# Mutating an antibody Fv against a LytR C-terminal domain

The target is a LytR C-terminal domain-containing protein from Pseudonocardiaceae, and the sequence used here may be just one domain of it.

Target sequence: MPLRVYNNSTITGLAARGAADFEAAGWTVTDTGGYNGRIPVSTVYYREGTAEKDAADFLADAFGLRAQPRFDGIEDSSPGVIVILTKDYQGA

The site takes in helical residues around target D21–A25 and F58–F63, the turn and strand at G64–Q68, a loop at P40–V41 and the tail from K87 to A92. The binder is an antibody Fv, numbered sequentially along each of its heavy and light chains.

Starting design: VH: EVQLVESGGGLVQPGGSLRLSCAASGFTSSVGAMHWVRQAPGKGLEWVASIIPIIGRTSYADSVKGRFTISADTSKNTAYLQMNSLRAEDTAVYYCARRRSGSSRYGPFNLSYWGQGTLVTVSS VL: DIQMTQSPSSLSASVGDRVTITCRASQSDDEFLAWYQQKPGKAPKLLIYSATTLQSGVPSRFSGSRSGTDFTLTISSLQPEDFATYYCQQSLILPITFGQGTKVEIK

In silico complex, binder last:
Amino acid sequence: MPLRVYNNSTITGLAARGAADFEAAGWTVTDTGGYNGRIPVSTVYYREGTAEKDAADFLADAFGLRAQPRFDGIEDSSPGVIVILTKDYQGA
Amino acid sequence: EVQLVESGGGLVQPGGSLRLSCAASGFTSSVGAMHWVRQAPGKGLEWVASIIPIIGRTSYADSVKGRFTISADTSKNTAYLQMNSLRAEDTAVYYCARRRSGSSRYGPFNLSYWGQGTLVTVSS
Amino acid sequence: DIQMTQSPSSLSASVGDRVTITCRASQSDDEFLAWYQQKPGKAPKLLIYSATTLQSGVPSRFSGSRSGTDFTLTISSLQPEDFATYYCQQSLILPITFGQGTKVEIK
Repeated sequence: MPLRVYNNSTITGLAARGAADFEAAGWTVTDTGGYNGRIPVSTVYYREGTAEKDAADFLADAFGLRAQPRFDGIEDSSPGVIVILTKDYQGA
Repeated sequence: EVQLVESGGGLVQPGGSLRLSCAASGFTSSVGAMHWVRQAPGKGLEWVASIIPIIGRTSYADSVKGRFTISADTSKNTAYLQMNSLRAEDTAVYYCARRRSGSSRYGPFNLSYWGQGTLVTVSS
Repeated sequence: DIQMTQSPSSLSASVGDRVTITCRASQSDDEFLAWYQQKPGKAPKLLIYSATTLQSGVPSRFSGSRSGTDFTLTISSLQPEDFATYYCQQSLILPITFGQGTKVEIK
């Protein structure tokens, strides 16, 4: 299950750091970048009714993150788990 | 069946140390977050510490920072709480707790499973 | 940090009564609030998660509601086994925080 990892904070390099943490744990990260929305805490997003839910739940359990269905503010319709990190995330 | 079992409680003098263990069984993942919550006699619930074992992230309540250390051994599916410089106010039943796996809508810190608790008494 | 203010600290009620317990969060925790029941000498038991969703095996007389940062646990018709202490907990961020608890006693 590929991951796309985005930074919803002012912390430079947060998405790249999160991607490195997930890759070290055996995940594949296919994209990193910024996110121009607002989320309350770092969240793993999945498409409802797809295999992404089980992957998102496992990732969230492993890293102590929240998992949620994608919301309308996530305009990307492509398959895969989307991780949006904010200032609460601390890497390894 | 899911089970959490605490051990290591007992009577200790102020300034002493104890190490608590929380053995988990029946979980589908050995890498999920583990939490310690305590309850002083006749008092409410107080969060103590949490660990996210896969990245080694630890967090502590202000009341225990610098005195307590949480750790985990994922190969044994066990969390530990090393308690140093114990004070009378640390007297409590100590519970370990964990979120239910597959909890996409529960929130990250939902405490679905609790152990039976282990009593720590700090008294001269 | 999110602080939880729970009220009342205790109440007395009779079997069959409707019981309401409230919690207020100091800032928004979205829907991520849990309610626990604890009987003397026992570990807490999860009743409600995500503010309104009953945990499997919890009787339907328990319900949860949310209005902004105000949360309510309701027992529609109190049963003898419901005499216990109840706690709310925000489950969104660290530090994990609980309400002070509400002891429900037999009248």

Every structure and binding outcome here is computed, and none is measured. Each candidate is compared with the working design, meaning the best one so far.

## Heavy S103->K

Grafting heavy S103->K onto the starting design improves its predicted grip. The serine in CDR-H3 only grazes target D57, and the lysine has no lasting contact, so the side chain itself doesn't explain the gain.

The effect may be indirect. Heavy R99 gains a hydrogen bond to the target A60 backbone, heavy S104 pairs backbone to backbone with target A67, and heavy R57 meets target G91. This becomes the working design.

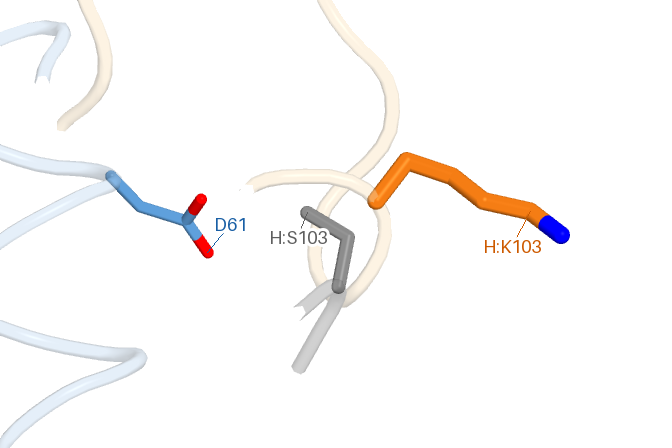
Heavy S103->K near target D61, with the old side chain gray, the new one orange and target residues blue. Each close-up shows one of several predicted models, with close polar atoms joined by dashes; only those that persist from model to model count as bonds in the text.

## Heavy K103->G

With heavy K103->G in place, the binder is predicted to match the working design. Neither residue holds a contact with the target, which suggests the lysine's charge is doing little here. K103 stays.

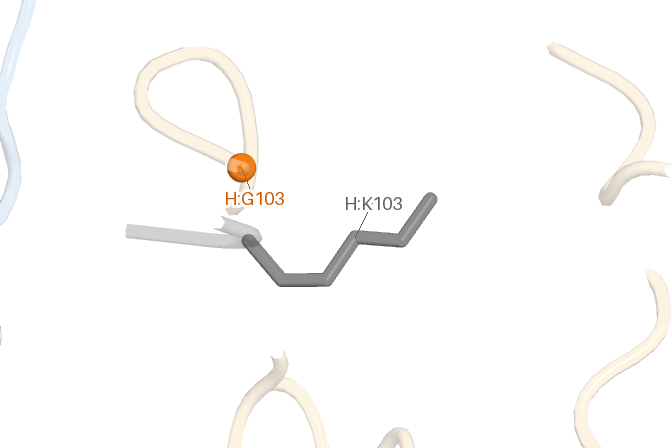
Heavy K103->G, with no target residue close enough to draw.

## Light I93->Y

Light I93->Y raises the predicted affinity. The isoleucine in CDR-L3 just brushes target D88, whereas the tyrosine lies against target P40 and V41. A broad aromatic ring is a plausible partner for those nonpolar side chains.

Elsewhere, heavy R57 gains a hydrogen bond to the target Y89 backbone, and heavy R99 loses its bond to target A60. The tyrosine is carried forward.

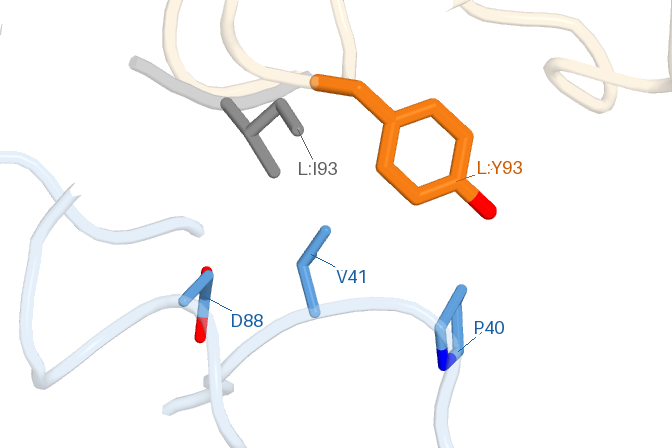
Light I93->Y with target P40, V41 and D88.

## Heavy R105->S

Judged against the working design, heavy R105->S has a far looser modelled hold. This CDR-H3 arginine forms a salt bridge with target E48, rests against target P69 and hydrogen-bonds through its backbone to target Q68. Serine gives all that up for a faint touch on target R66.

The pose shifts too. Heavy R57 leaves target Y89, and heavy G102 loses its backbone bond to target D61. Heavy V31 picks up target F58 and A62, and heavy R99 regains target A60, but these don't compensate. R105 seems to anchor this particular pose, and it stays.

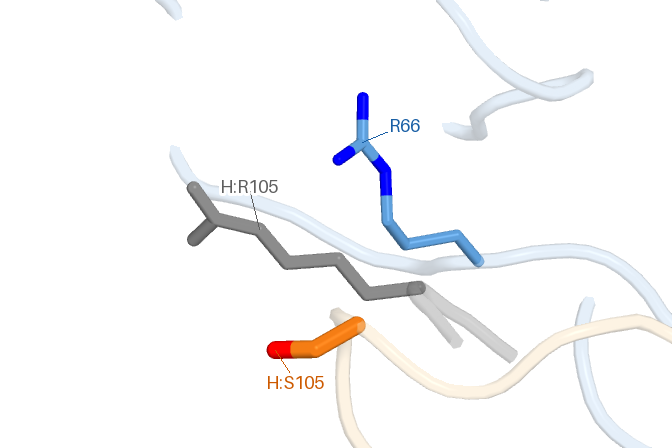
Heavy R105->S near target R66, with the old binder laid onto the new pose.

## Heavy A33->I

For heavy A33->I, the computed effect on binding is favorable. The alanine in CDR-H1 scarcely reaches target D61 and G64, while the larger isoleucine settles against target F63. Adding hydrophobic contact with that ring is a likely source of the gain.

The binder also repositions, so other changes may contribute. Heavy V31 meets target F58 and A62, and heavy R98 forms a salt bridge with target D61. Heavy I54 loses target A62, and heavy R57 loses target Y89. The working design takes on I33 and the new pose.

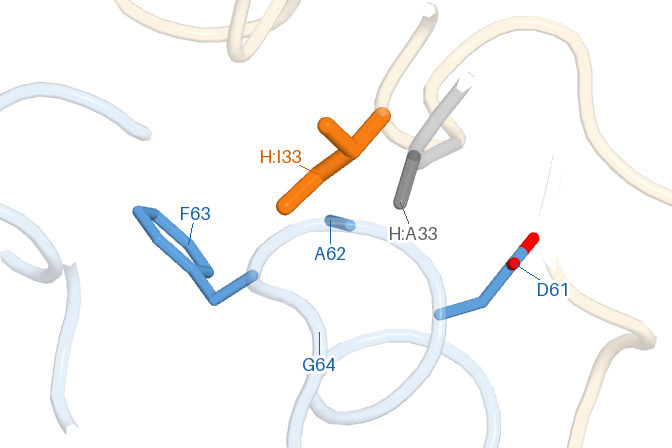
Heavy A33->I with target D61, A62, F63 and G64.

## Light Y93->I

Putting light Y93->I into the working design loosens its predicted grip. In the current pose, the tyrosine lies across target K87 and D88, and isoleucine keeps only D88. Heavy I33 adds a contact with target G64, but the lost coverage of K87 appears to matter more. Y93 stays.

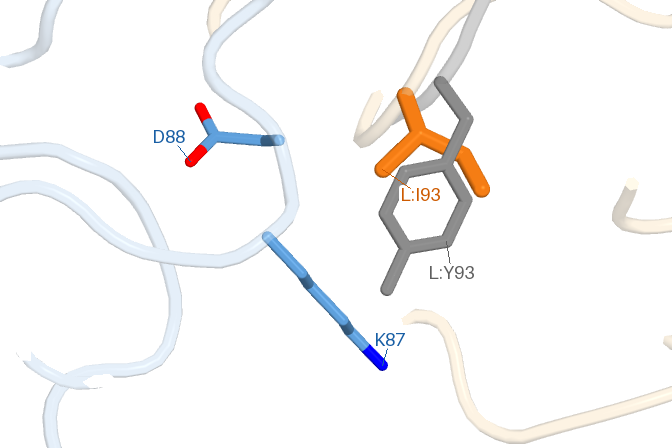
Light Y93->I with target K87 and D88.

## Heavy K103->G in the I33 background

With heavy K103->G, the binder is now expected to outbind the working design. The lysine here sits close to target K53, positive against positive. Glycine removes that pairing and only skims target A67.

Relief of repulsion probably explains the gain, which comes despite losing the salt bridge between heavy R98 and target D61. It would also explain why this mutation is neutral in the earlier pose, where the lysine has no such neighbor. G103 is carried forward.

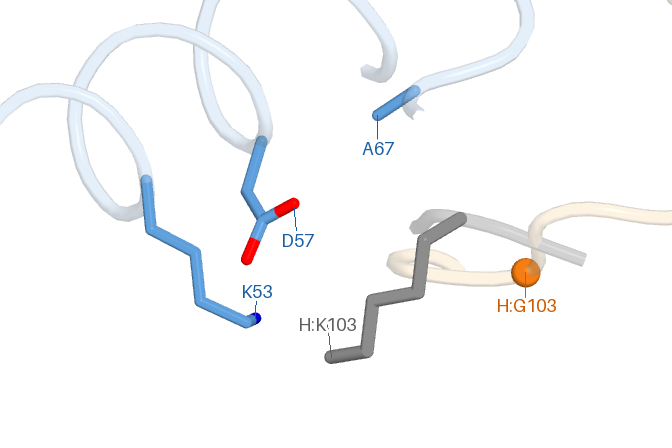
Heavy K103->G with target K53, D57 and A67.

## Heavy R57->G

Heavy R57->G lowers the predicted affinity. By this stage the CDR-H2 arginine forms a salt bridge with target D21 and leans on target G91 and A92. Glycine cannot make the bridge and hardly touches the tail.

Heavy I52 and I55 pick up target G91 and A92 respectively, but nothing replaces the charge pair, which is the likely cost. R57 stays.

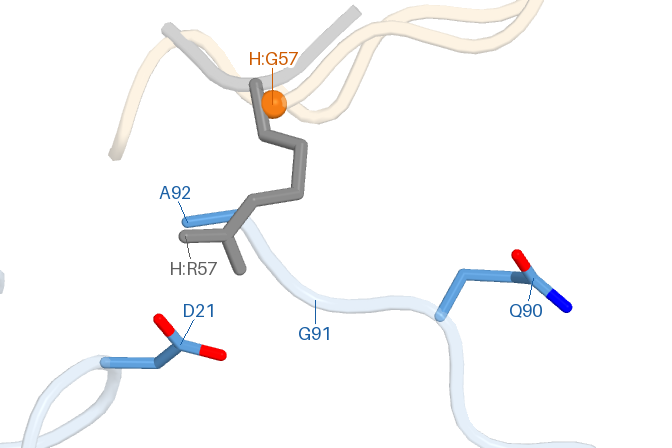
Heavy R57->G with target D21, Q90, G91 and A92.

## Light Y93->R

Compared with the working design, light Y93->R has a looser computed hold. You might expect arginine to suit target D88, and it does contact it, but without a salt bridge. It also brings a positive charge close to target K87, where the neutral tyrosine sits comfortably. Repulsion may be part of the loss, and Y93 stays.

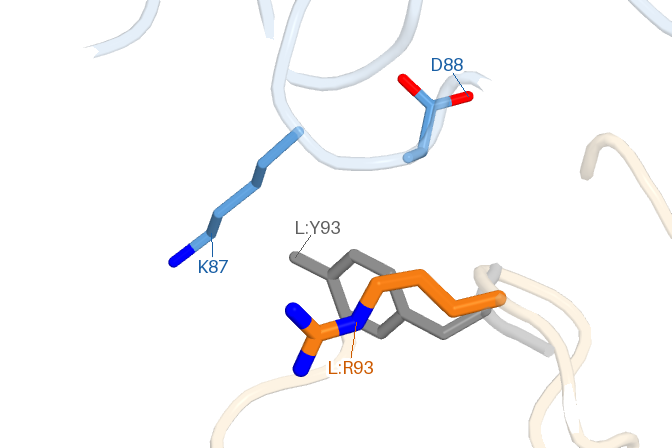
Light Y93->R with target K87 and D88.

## Heavy R57->K

The predicted effect of heavy R57->K is neutral. Lysine keeps the salt bridge to target D21 and the contacts with target G91 and A92, and adds hydrogen bonds to their backbones without a clear benefit. Taken with the glycine result, this suggests a long, positive side chain is what counts. The working design keeps R57.

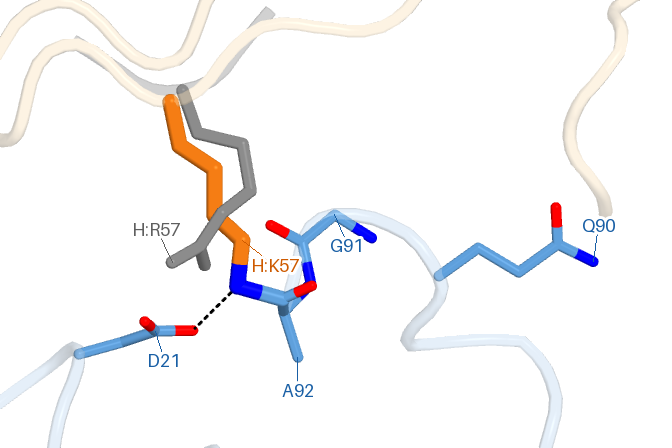
Heavy R57->K with target D21, Q90, G91 and A92.

## Light Y93->K

Grafting on light Y93->K weakens the modelled grip. Lysine gives up the tyrosine's contact with target K87 and only grazes target D88, while light L92 loses target V41.

Isoleucine, arginine and lysine all fall short here, so charge alone can't be the explanation. The common thread seems to be loss of a flat ring that covers both target residues. Y93 stays.

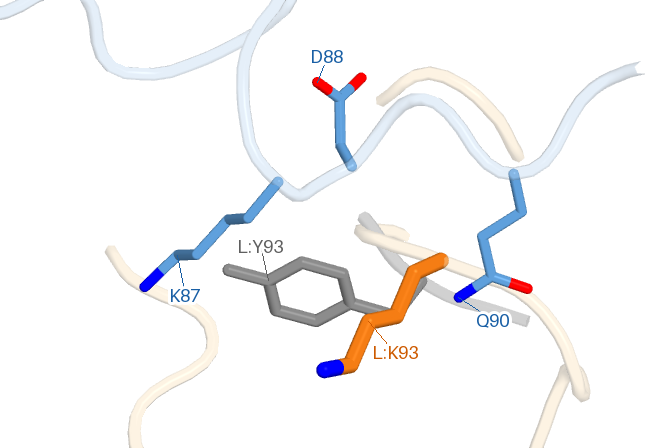
Light Y93->K with target K87, D88 and Q90.

## Light S91->T

With light S91->T, the binder is expected to perform about as well as the working design. Neither CDR-L3 side chain keeps contact with the target, so the extra methyl group has little to work on. Light L94 loses target Q90 at no evident cost. S91 stays.

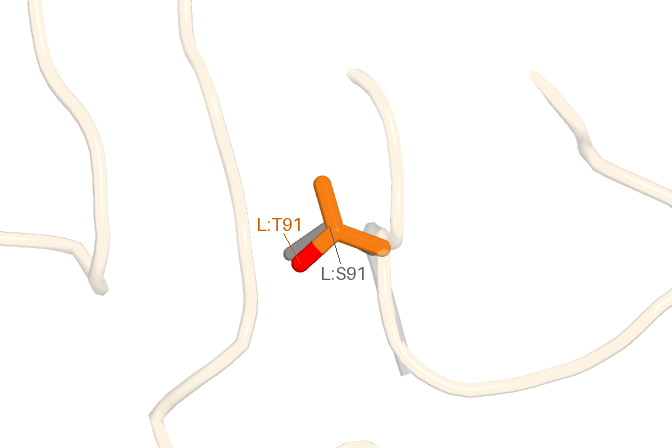
Light S91->T, with no target residue close enough to draw.

## Heavy R105->S in the I33 and G103 background

Heavy R105->S leaves the predicted affinity about steady this time. The arginine no longer has a lasting contact, so there is no salt bridge with target E48 to lose. Serine lightly touches target R66 and Q68, and heavy G103 gains a backbone hydrogen bond with target A67.

The arginine's value apparently depends on the pose. With no clear gain from serine, R105 stays.

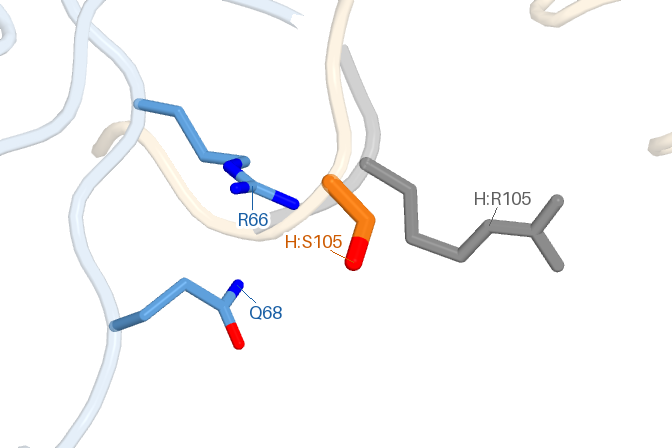
Heavy R105->S with target R66 and Q68.

## Heavy S104->L

Against the working design, heavy S104->L has a looser predicted hold. The serine in CDR-H3 skims target R66, A67 and Q68. Leucine extends that to target P69 without settling firmly anywhere, and light L94 loses target Q90.

These contacts don't fully explain the drop, though a bulky nonpolar group may be a poor match for this fairly polar strand. S104 stays.

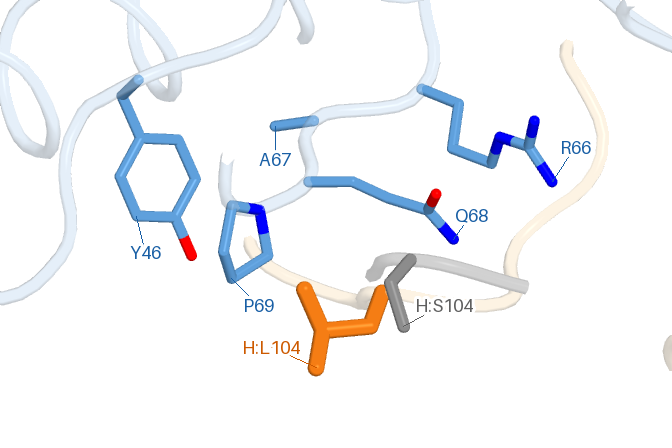
Heavy S104->L with target Y46, R66, A67, Q68 and P69.

## Light L92->F

Light L92->F comes out neutral for computed binding. Phenylalanine keeps the leucine's contacts with target V41 and D88 and adds target K87, while heavy P108 gains target D88.

However, light F32 loses target P40, light Y93 loses target D88, and light L94 loses target Q90. The larger ring seems to redistribute contact without improving the overall fit. L92 stays.

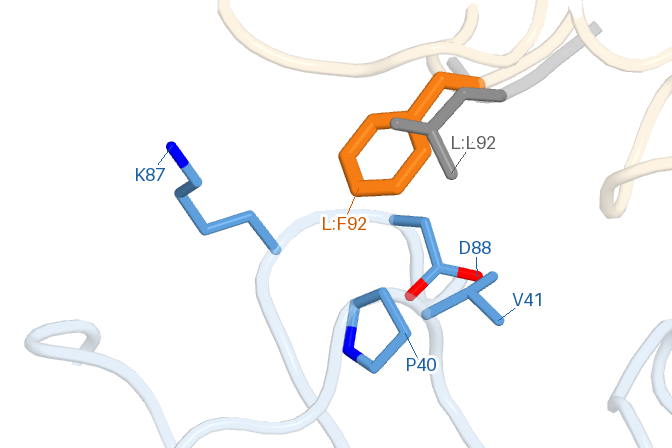
Light L92->F with target P40, V41, K87 and D88.

## The resulting design

The best design carries heavy A33->I, heavy S103->G (by way of lysine) and light I93->Y. It is predicted to bind far better than the starting design, and its interface is modelled with confidence.

Final design: VH: EVQLVESGGGLVQPGGSLRLSCAASGFTSSVGIMHWVRQAPGKGLEWVASIIPIIGRTSYADSVKGRFTISADTSKNTAYLQMNSLRAEDTAVYYCARRRSGGSRYGPFNLSYWGQGTLVTVSS VL: DIQMTQSPSSLSASVGDRVTITCRASQSDDEFLAWYQQKPGKAPKLLIYSATTLQSGVPSRFSGSRSGTDFTLTISSLQPEDFATYYCQQSLYLPITFGQGTKVEIK

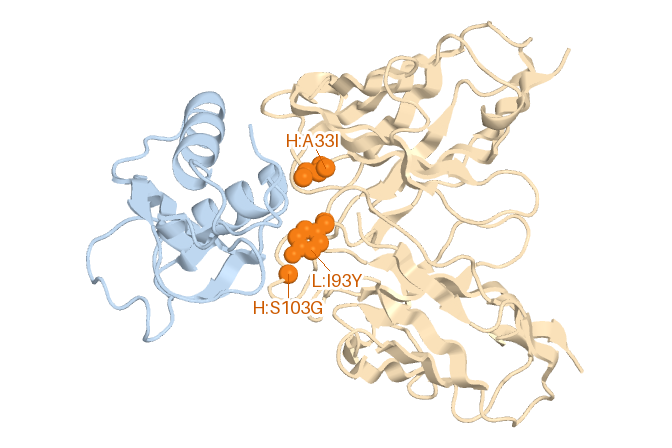
The whole final complex, with the target pale blue, the binder pale orange and side chains that differ from the start as orange spheres.

## What this target wants from a binder

The predictions favor a hydrophobic cluster around target F63, supplied by heavy I33, I52, I54 and I55, with heavy V31 covering target F58 and A62. Beside it, heavy 57 does best with arginine or lysine to pair with target D21.

In CDR-H3, heavy R99 hydrogen-bonds to the backbone of target A60 and L65, and the heavy G102 backbone bonds to target D61. Small residues are favored at heavy 103 and 104. Heavy R105 appears to matter only in a pose where it reaches target E48.

On the light chain, tyrosine is the best residue tried at 93, lying across target K87 and D88. Light F32 and L92, along with heavy P108, supply nonpolar contact at the target P40–V41 loop.

The models argue against placing positive charge next to target K53 or K87, removing the partner of target D21, or putting leucine at heavy 104. Whenever the pose shifts, recheck these preferences, because the same mutation can meet different neighbors.